Target, a bacterial anti-sigma factor antagonist: MEIQEKKINDIVVLRLSGRIDAFTSEKLEEEINSIMNTGQTKFIVNFEDVNYISSSGLRVFLGAYKTLLQNKGVLRFSAMPDPVLKIFALAGFDKIFGIYPTDQKAIEDFEEPAPHRRTG

Starting design, a 70-residue minibinder: QISDEAIDEYFDALDELIDQYLNKGGFDAKDLKEYKKAFAELMSEIFDEDEAEEIIEALEEILEEFKKEQ

Structure prediction before any mutation:
């Protein structure tokens, strides 16, 4: 499993590739925790090249979410393939996290006002 | 605030449902009940009462869609 880190303004984009299983989840957890420890609070995790996730991987993301809640941070996901999306849905994660078709859509939601607010 | 016990129970129950989804094509009713209970407990520890209730109700809708896919 490879992790590529990119920063766009104050948003960290983590592009994952390969399988997220019990072994690779440990590396993922270490990387996310390291970045959060620098004070970063806005995360997008790109799943385009991820073909499998185990509950160990889901636990890493729930742990990161727990930490980010304490710091008013946000964790979002992008480009998730259908088989992985089904697992996220079964976990209830699609109700907890924003899941977007692309990094750009996830970034736009950080910058856009709430769509149901009317001022005029 | 969020207990390790609630997290462990949630993932133990979730592991069983993922296995059933991938390998059995359907959910055992007892295991489904156990998962719903563990999910509700965990969400109640993470979220405020009103928000947790909304998320728990949303899970019921998700699980109904999984039943239809069988």
């Amino acid at each position: 499993m490879e992790i590529q880190e990119k920063k766009i303004n104050d948003i960290v984009v983590l592009r994952l590739s390969g399988r997220i299983d019990a072994f690779t989840s440990e590396k993922l957890e270490e990387e996310i925790n390291s970045i959060m420890n620098t004070g970063q609070t806005k995360f997008i995790v790109n799943f385009e090249d991820v073909n499998y996730i185990s509950s160990s991987g889901l636990r890493v993301f729930l742990g990161a979410y727990k930490t980010l809640l304490q710091n008013k941070g946000v964790l979002r996901f992008s480009a998730m393939p259908d088989p992985v999306l089904k697992i996220f849905a079964l976990a209830g994660f699609d109700k907890i996290f924003g899941i977007y078709p692309t990094d750009q859509k996830a970034i736009e939601d950080f910058e856009e006002p709430a769509p149901h607010r009317r001022t005029g | 605030q969020i207990s390790d016990e609630a997290i462990d129970e949630y993932f133990d129950a979730l592991d069983e449902l993922i296995d059933q989804y991938l390998n059995k094509g359907g959910f055992d009713a007892k295991d489904l009940k156990e998962y719903k209970k563990a999910f509700a407990e965990l969400m109640s520890e993470i979220f405020d009462e009103d928000e947790a209730e909304e998320i728990i109700e949303a899970l019921e809708e998700i699980l109904e869609e999984f039943k239809k896919e069988q």

The site spans neighbouring, mostly helical stretches of the target. One presents the hydrophobic L58 and L62 beside S55, R59 and K66. The other runs from K86 to I96 and is largely nonpolar, with backbone available for hydrogen bonding around L90, A91 and G92. Helix 1 of the starting binder lies across both stretches, helix 2 meets the target between L90 and I96, and helix 3 passes the target's K86, A89, L90 and K95.

All structures and outcomes here are computed, and none has been confirmed by experiment. Each candidate makes one or more substitutions in the incumbent, the best binder design so far, and is compared with it. The starting design is the incumbent at the outset.

## Candidate 1: F11D

With F11D, predicted affinity falls. In helix 1, F11 rests against the target's L58, R59 and L62. Aspartate keeps only R59, with which it forms a salt bridge. Elsewhere the binder's Y10 reaches target L62, and its D15 and I18 settle against target S55, but these gains apparently do not make up for a ring covering the leucines.

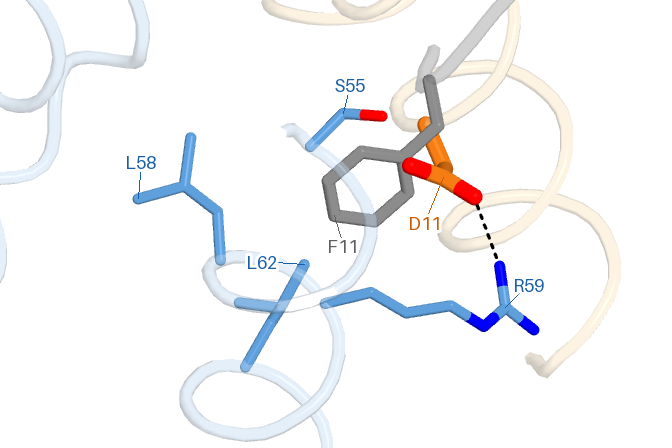
F11D beside the target's S55, L58, R59 and L62, with the old side chain gray, the new one orange and target residues blue. Each close-up shows one of several predicted models, with close polar atoms joined by dashes; the text follows the consensus of the predictions, so the two can differ.

## Candidate 2: L14E and F47L

Together, L14E and F47L make the design far less likely to bind, by the model. In the incumbent, L14 of helix 1 touches target L90 and A91, and the loop residue F47 touches target I96. The candidate cannot be placed reliably. Burying a carboxylate on a nonpolar patch is a plausible cost, though either substitution could contribute.

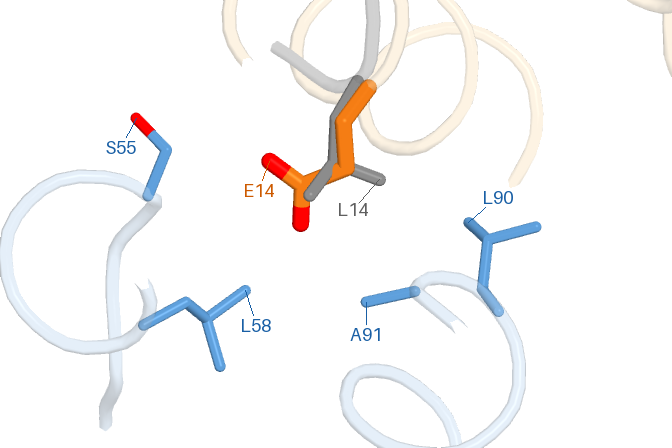
L14E with the target's S55, L58, L90 and A91.

## Candidate 3: L14K

L14K is predicted to bind much more weakly. No dependable arrangement of the complex emerges, and here position 14 alone is responsible. The likely reason is that target L90 and A91 give a charged side chain little in return for the water it must shed.

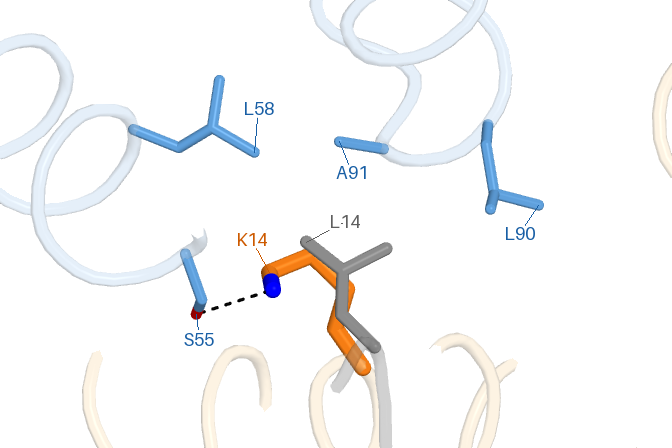
L14K near target residues S55, L58, L90 and A91.

## Candidate 4: L14F and M43Q

The pair L14F and M43Q underperforms badly in silico. It enlarges the side chain facing target L90 and A91, and puts a polar amide where M43 of helix 2 lies against target I96. The binder's placement becomes uncertain, so the contacts cannot show which change does the damage.

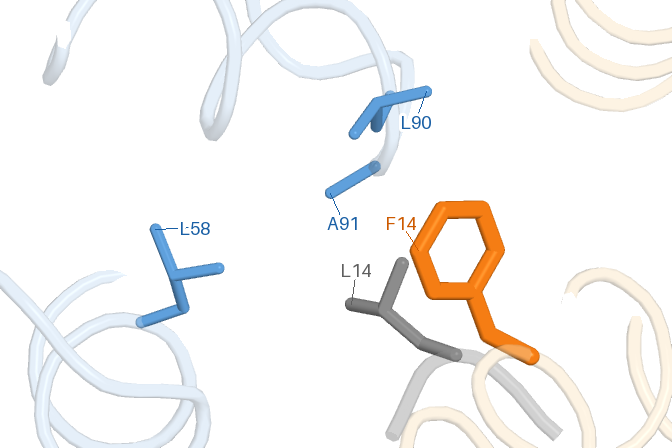
L14F alongside the target's L58, L90 and A91.

## Candidate 5: Y35K

Y35K brings a steep fall in predicted affinity. From helix 2, Y35 hydrogen-bonds to the backbone of target L90 and A91, and with lysine the model finds no convincing fit. Lysine can donate hydrogen bonds too, but its flexible, charged chain is probably a poor replacement for a hydroxyl held in place by a rigid ring.

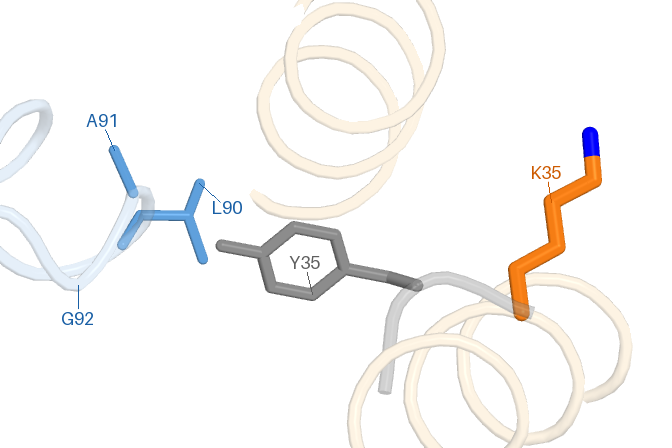
Y35K, laid onto the earlier design's pose, with the target's L90, A91 and G92.

## Candidate 6: I18R and F47W

Combining I18R with F47W leaves the design much less likely to bind, by the model. The incumbent's I18, in helix 1, meets target I87, and its F47 meets target I96. The new complex is too uncertain to read. A charge against isoleucine or a bulkier ring in the loop could each be disruptive.

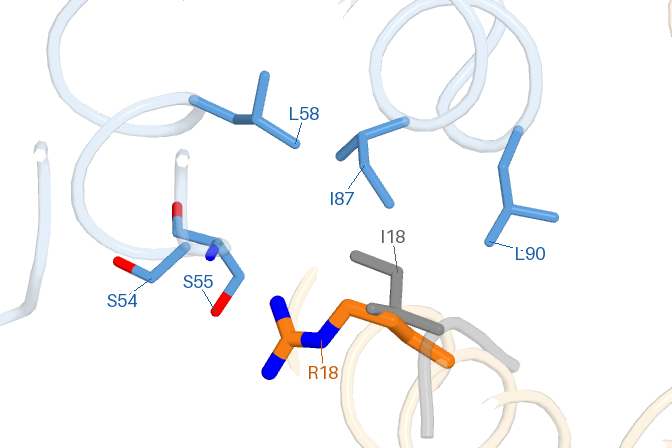
I18R among target residues S54, S55, L58, I87 and L90.

## Candidate 7: F47I

On its own, F47I underperforms in silico by a wide margin. Phenylalanine reaches from the loop to target I96, whereas isoleucine makes no lasting contact, and the binder's L17 also leaves target L90. Hydrophobicity alone seems insufficient at position 47, where the ring's reach and shape may matter.

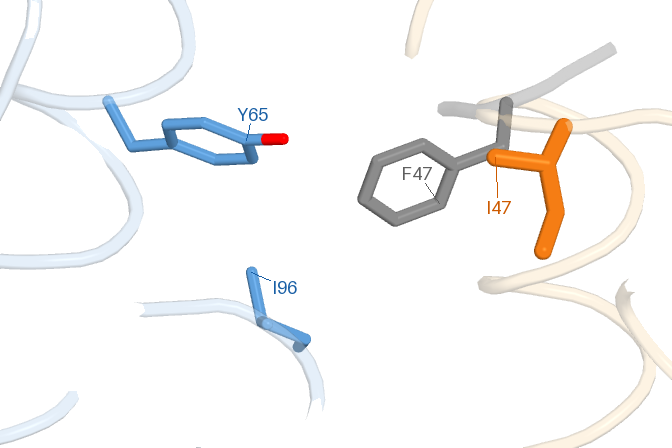
F47I with the target's Y65 and I96.

## Candidate 8: E69Q

E69Q leaves predicted affinity about the same. Near the end of helix 3, E69 forms a salt bridge with target K86, which glutamine only grazes. The bridge appears to add little, as is common for charge pairs open to water. The substitution is not carried forward.

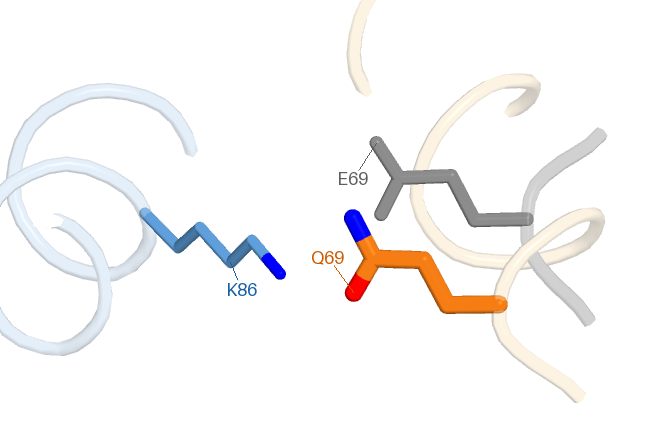
E69Q next to the target's K86.

## Candidate 9: F11Y

The F11Y candidate is predicted to bind far more weakly. Tyrosine retains target L58 and R59, adds contact with S55 and hydrogen-bonds to the R59 backbone, but loses L62. Accommodating the hydroxyl may pull the ring out of position. F11D also gives up target L62 from this position, which suggests the contact is valuable, though it does not explain why tyrosine fares worse than aspartate.

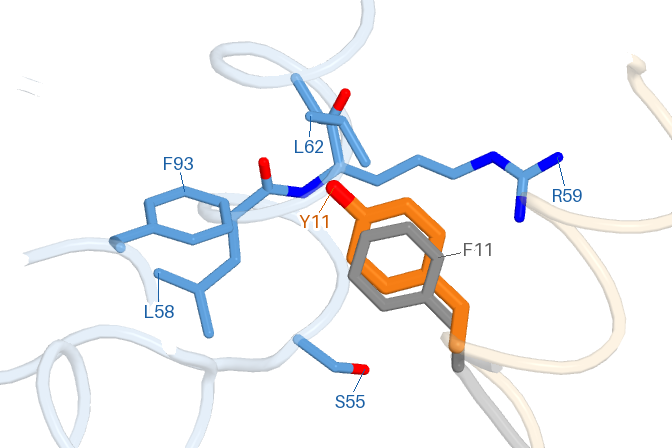
F11Y amid the target's S55, L58, R59, L62 and F93.

## Candidate 10: L42Q and F66W

With L42Q and F66W, predicted affinity falls sharply. The incumbent's L42, in helix 2, only brushes target L62, while its F66, in helix 3, covers target K86, A89 and L90. The candidate has no trustworthy placement. Glutamine might disturb the binder's own packing, or tryptophan might be too large, but the effects cannot be separated.

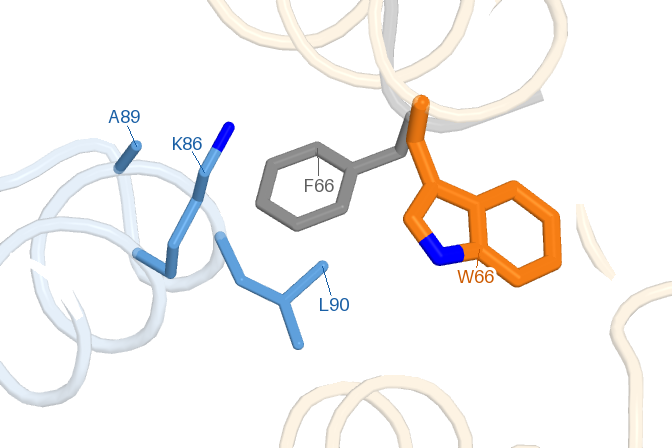
F66W, overlaid on the earlier design's pose, with target residues K86, A89 and L90.

## Candidate 11: F47V and F66A

F47V with F66A heavily underperforms in silico. Valine loses the hold on target I96, and alanine keeps just a trace of contact with target L90. The binder's L14 and L17 also come away from L90, although its Y21 moves onto it. Removing both rings probably leaves too much nonpolar surface uncovered, with the share of each unknown.

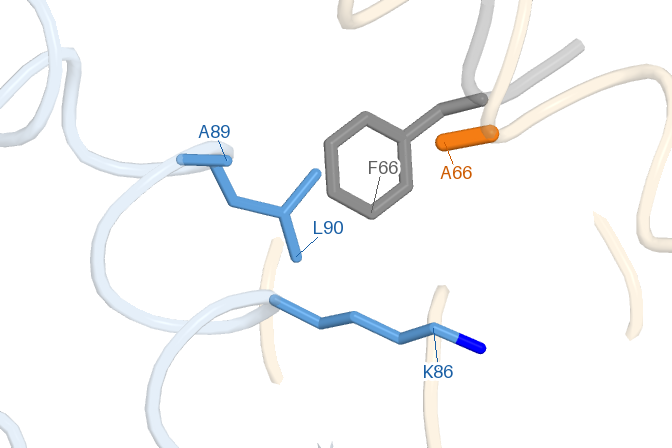
F66A opposite the target's K86, A89 and L90.

## Candidate 12: D8V and L17N

A design carrying D8V and L17N is far less likely to bind, by the model. These helix 1 substitutions remove the charge that pairs with target R59 and make a side chain on target L90 polar. Either loss could matter, and no clear binding mode remains to distinguish them. The starting design is still the incumbent.

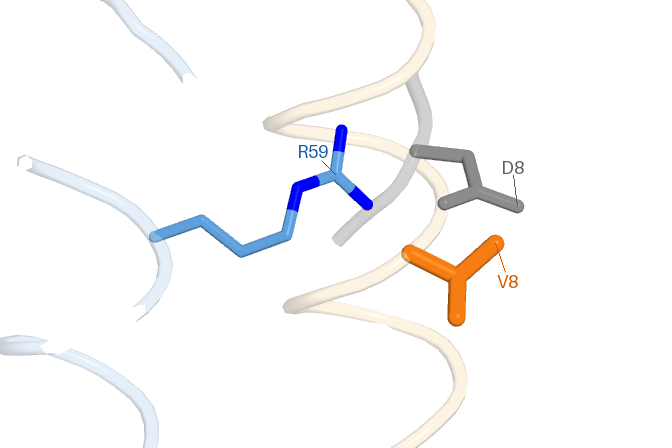
D8V beside the target's R59.

## Candidate 13: I2L

With I2L, predicted affinity rises. In the N-terminal loop, I2 lies against target K66 and makes a backbone hydrogen bond to it. Leucine preserves both interactions and also reaches target L62, perhaps because it branches farther from the backbone. Elsewhere, binder M43 gains target G92 and binder I46 gains target I96, while binder L17 loses target L90. The I2L design becomes the incumbent.

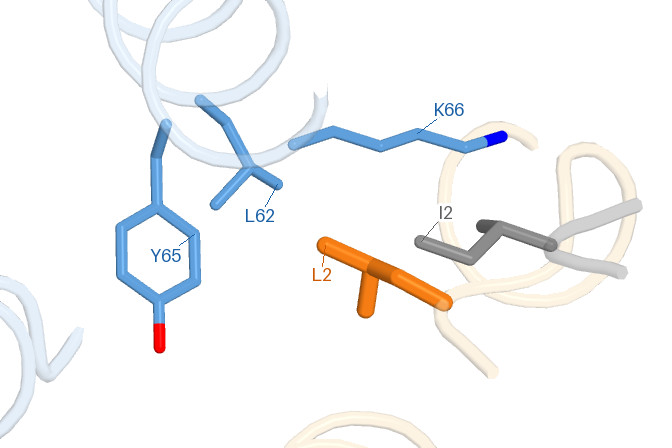
I2L with target residues L62, Y65 and K66.

## Candidate 14: L59S

Adding L59S gives a design predicted to bind more weakly. The binder's L59, in helix 3, makes only glancing contact with target L90, and serine has no consistent partner. The binder's L2, Y10 and L14 also lose their packing against target L62, A91 and L90, respectively. The larger side chain may therefore help to seat the rest of the interface.

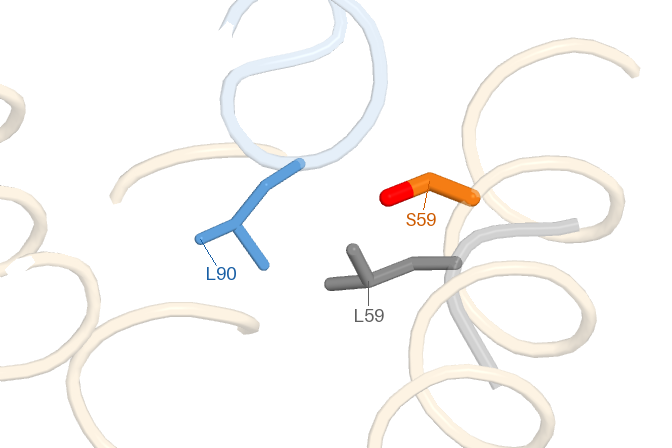
L59S near the target's L90.

## Candidate 15: L59H

L59H outperforms the incumbent in silico. Where leucine only skims target L90, histidine hydrogen-bonds to its backbone and fits against both L90 and G92. The binder's Y21 and F27 also gain target L90, and its Y35 bonds to the backbone of target A91, although binder Y10, M43 and I46 lose some packing.

Given the serine result, polarity seems useful here when the side chain is large enough to reach the target's backbone. The incumbent now carries I2L and L59H.

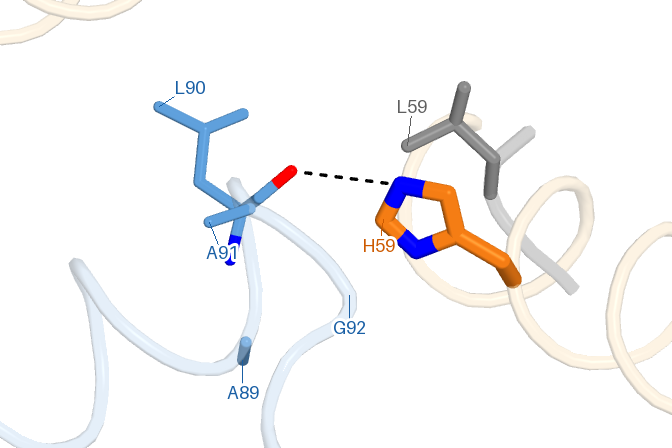
L59H beside the target's A89, L90, A91 and G92.

## Candidate 16: Y10R

After Y10R, the design is predicted to bind much more weakly. In helix 1, Y10 hydrogen-bonds to the backbone of target A91 and leans on target F93, whereas arginine finds no stable contact. Binder F47 gains target I96, but the N-terminal end loosens: L2 loses its packing and D4 its salt bridge with target K66, and I7 leaves target L62. The tyrosine plausibly helps to position this whole end of the binder.

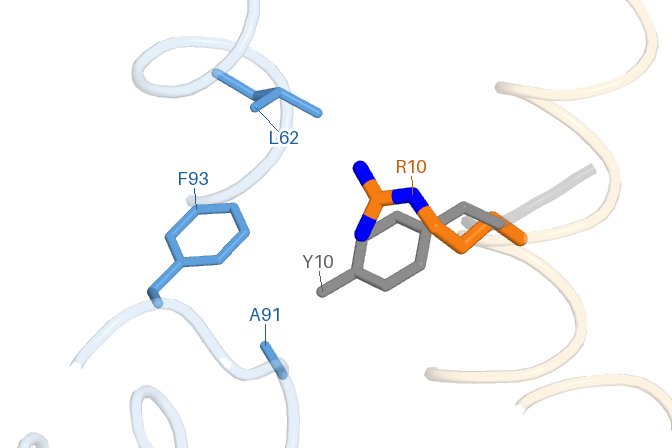
Y10R with the target's L62, A91 and F93.

## Candidate 17: L14F and I18L

L14F and I18L together make the design more likely to bind, by the model. In the incumbent, L14 touches only target A91, while phenylalanine spans target S55, L58, L90 and A91. Leucine at position 18 keeps the contact with target I87. Binder L42 gains target L62, and binder Y21 and F27 lose target I87 and L90, respectively.

A ring bridging both stretches of the site is an appealing explanation, but neither substitution is tested alone. The contrast with candidate 4 suggests that the result of L14F depends on the changes around it. Both substitutions join the incumbent.

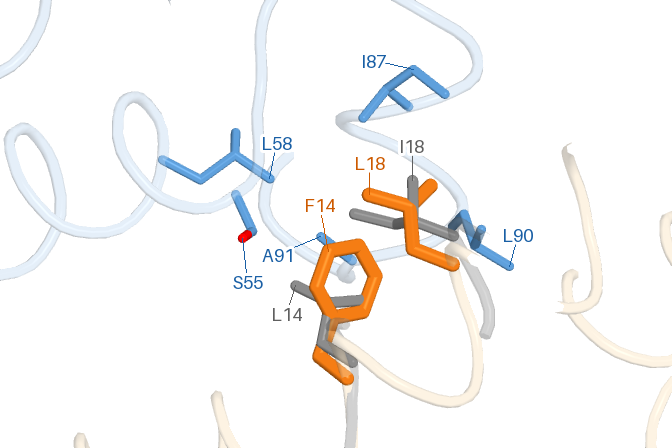
L14F and I18L with the target's S55, L58, I87, L90 and A91.

## Candidate 18: F39Y and F66Q

The combination of F39Y and F66Q underperforms in silico. In helix 2, tyrosine keeps the contact of F39 with target G92 and adds a hydrogen bond to its backbone. Glutamine, however, scarcely reaches target L90, where F66 covers K86, A89 and L90, and binder E69 loses its salt bridge to target K86.

Binder Y21 regains target I87 and binder H59 bonds to the backbone of target A89. Losing the ring at position 66 may outweigh these gains, though the pairing leaves that unproven. Neither substitution is kept.

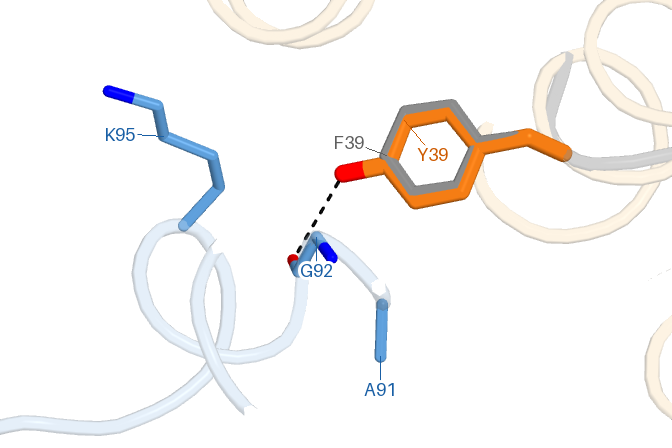
F39Y near target residues A91, G92 and K95.

## The best design and what the target wants

Candidate 17, carrying I2L, L14F, I18L and L59H, is the best overall. It is predicted to bind far more tightly than the starting design, and its interface is modelled with confidence.

Final sequence: QLSDEAIDEYFDAFDELLDQYLNKGGFDAKDLKEYKKAFAELMSEIFDEDEAEEIIEAHEEILEEFKKEQ

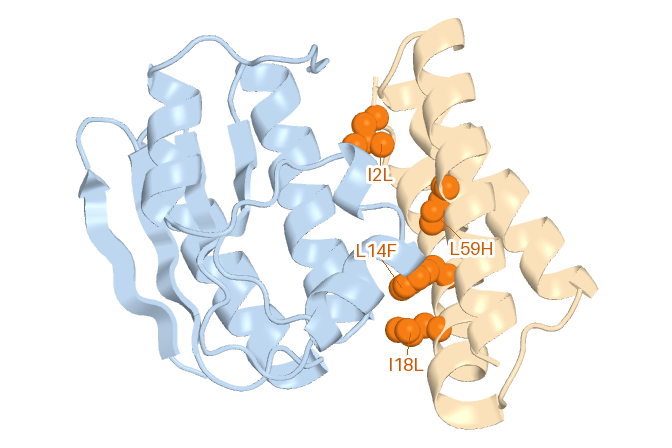
The whole final complex, with the target pale blue, the binder pale orange and side chains that differ from the start as orange spheres.

The predictions favor a hydrophobic face on binder helix 1, with F11 over target L58 and L62, F14 reaching from target L58 to L90 and A91, and an aliphatic residue at 18 against target I87. Around this face they favor leucine at binder position 2, beside target K66, and phenylalanine at 66, over target K86, A89 and L90. The evidence for F14, L18 and F66 comes only from paired substitutions. Phenylalanine is also preferred at binder position 47, although it is not among the final contacts.

The favored polar contacts come from rings that hydrogen-bond to the target's backbone at L90 and A91, namely the binder's Y10, Y35 and H59. Binder D4, D8 and E69 pair with target K66, R59 and K86, respectively, but the bridge from E69 appears dispensable.

The predictions argue against charged side chains at binder positions 10, 11, 14 and 35, a hydroxyl on the ring at 11, isoleucine at 47 and a residue as small as serine at 59. They also disfavor giving up nonpolar coverage to gain a salt bridge or hydrogen bond: on this target, a new polar contact seems to pay when close packing comes with it.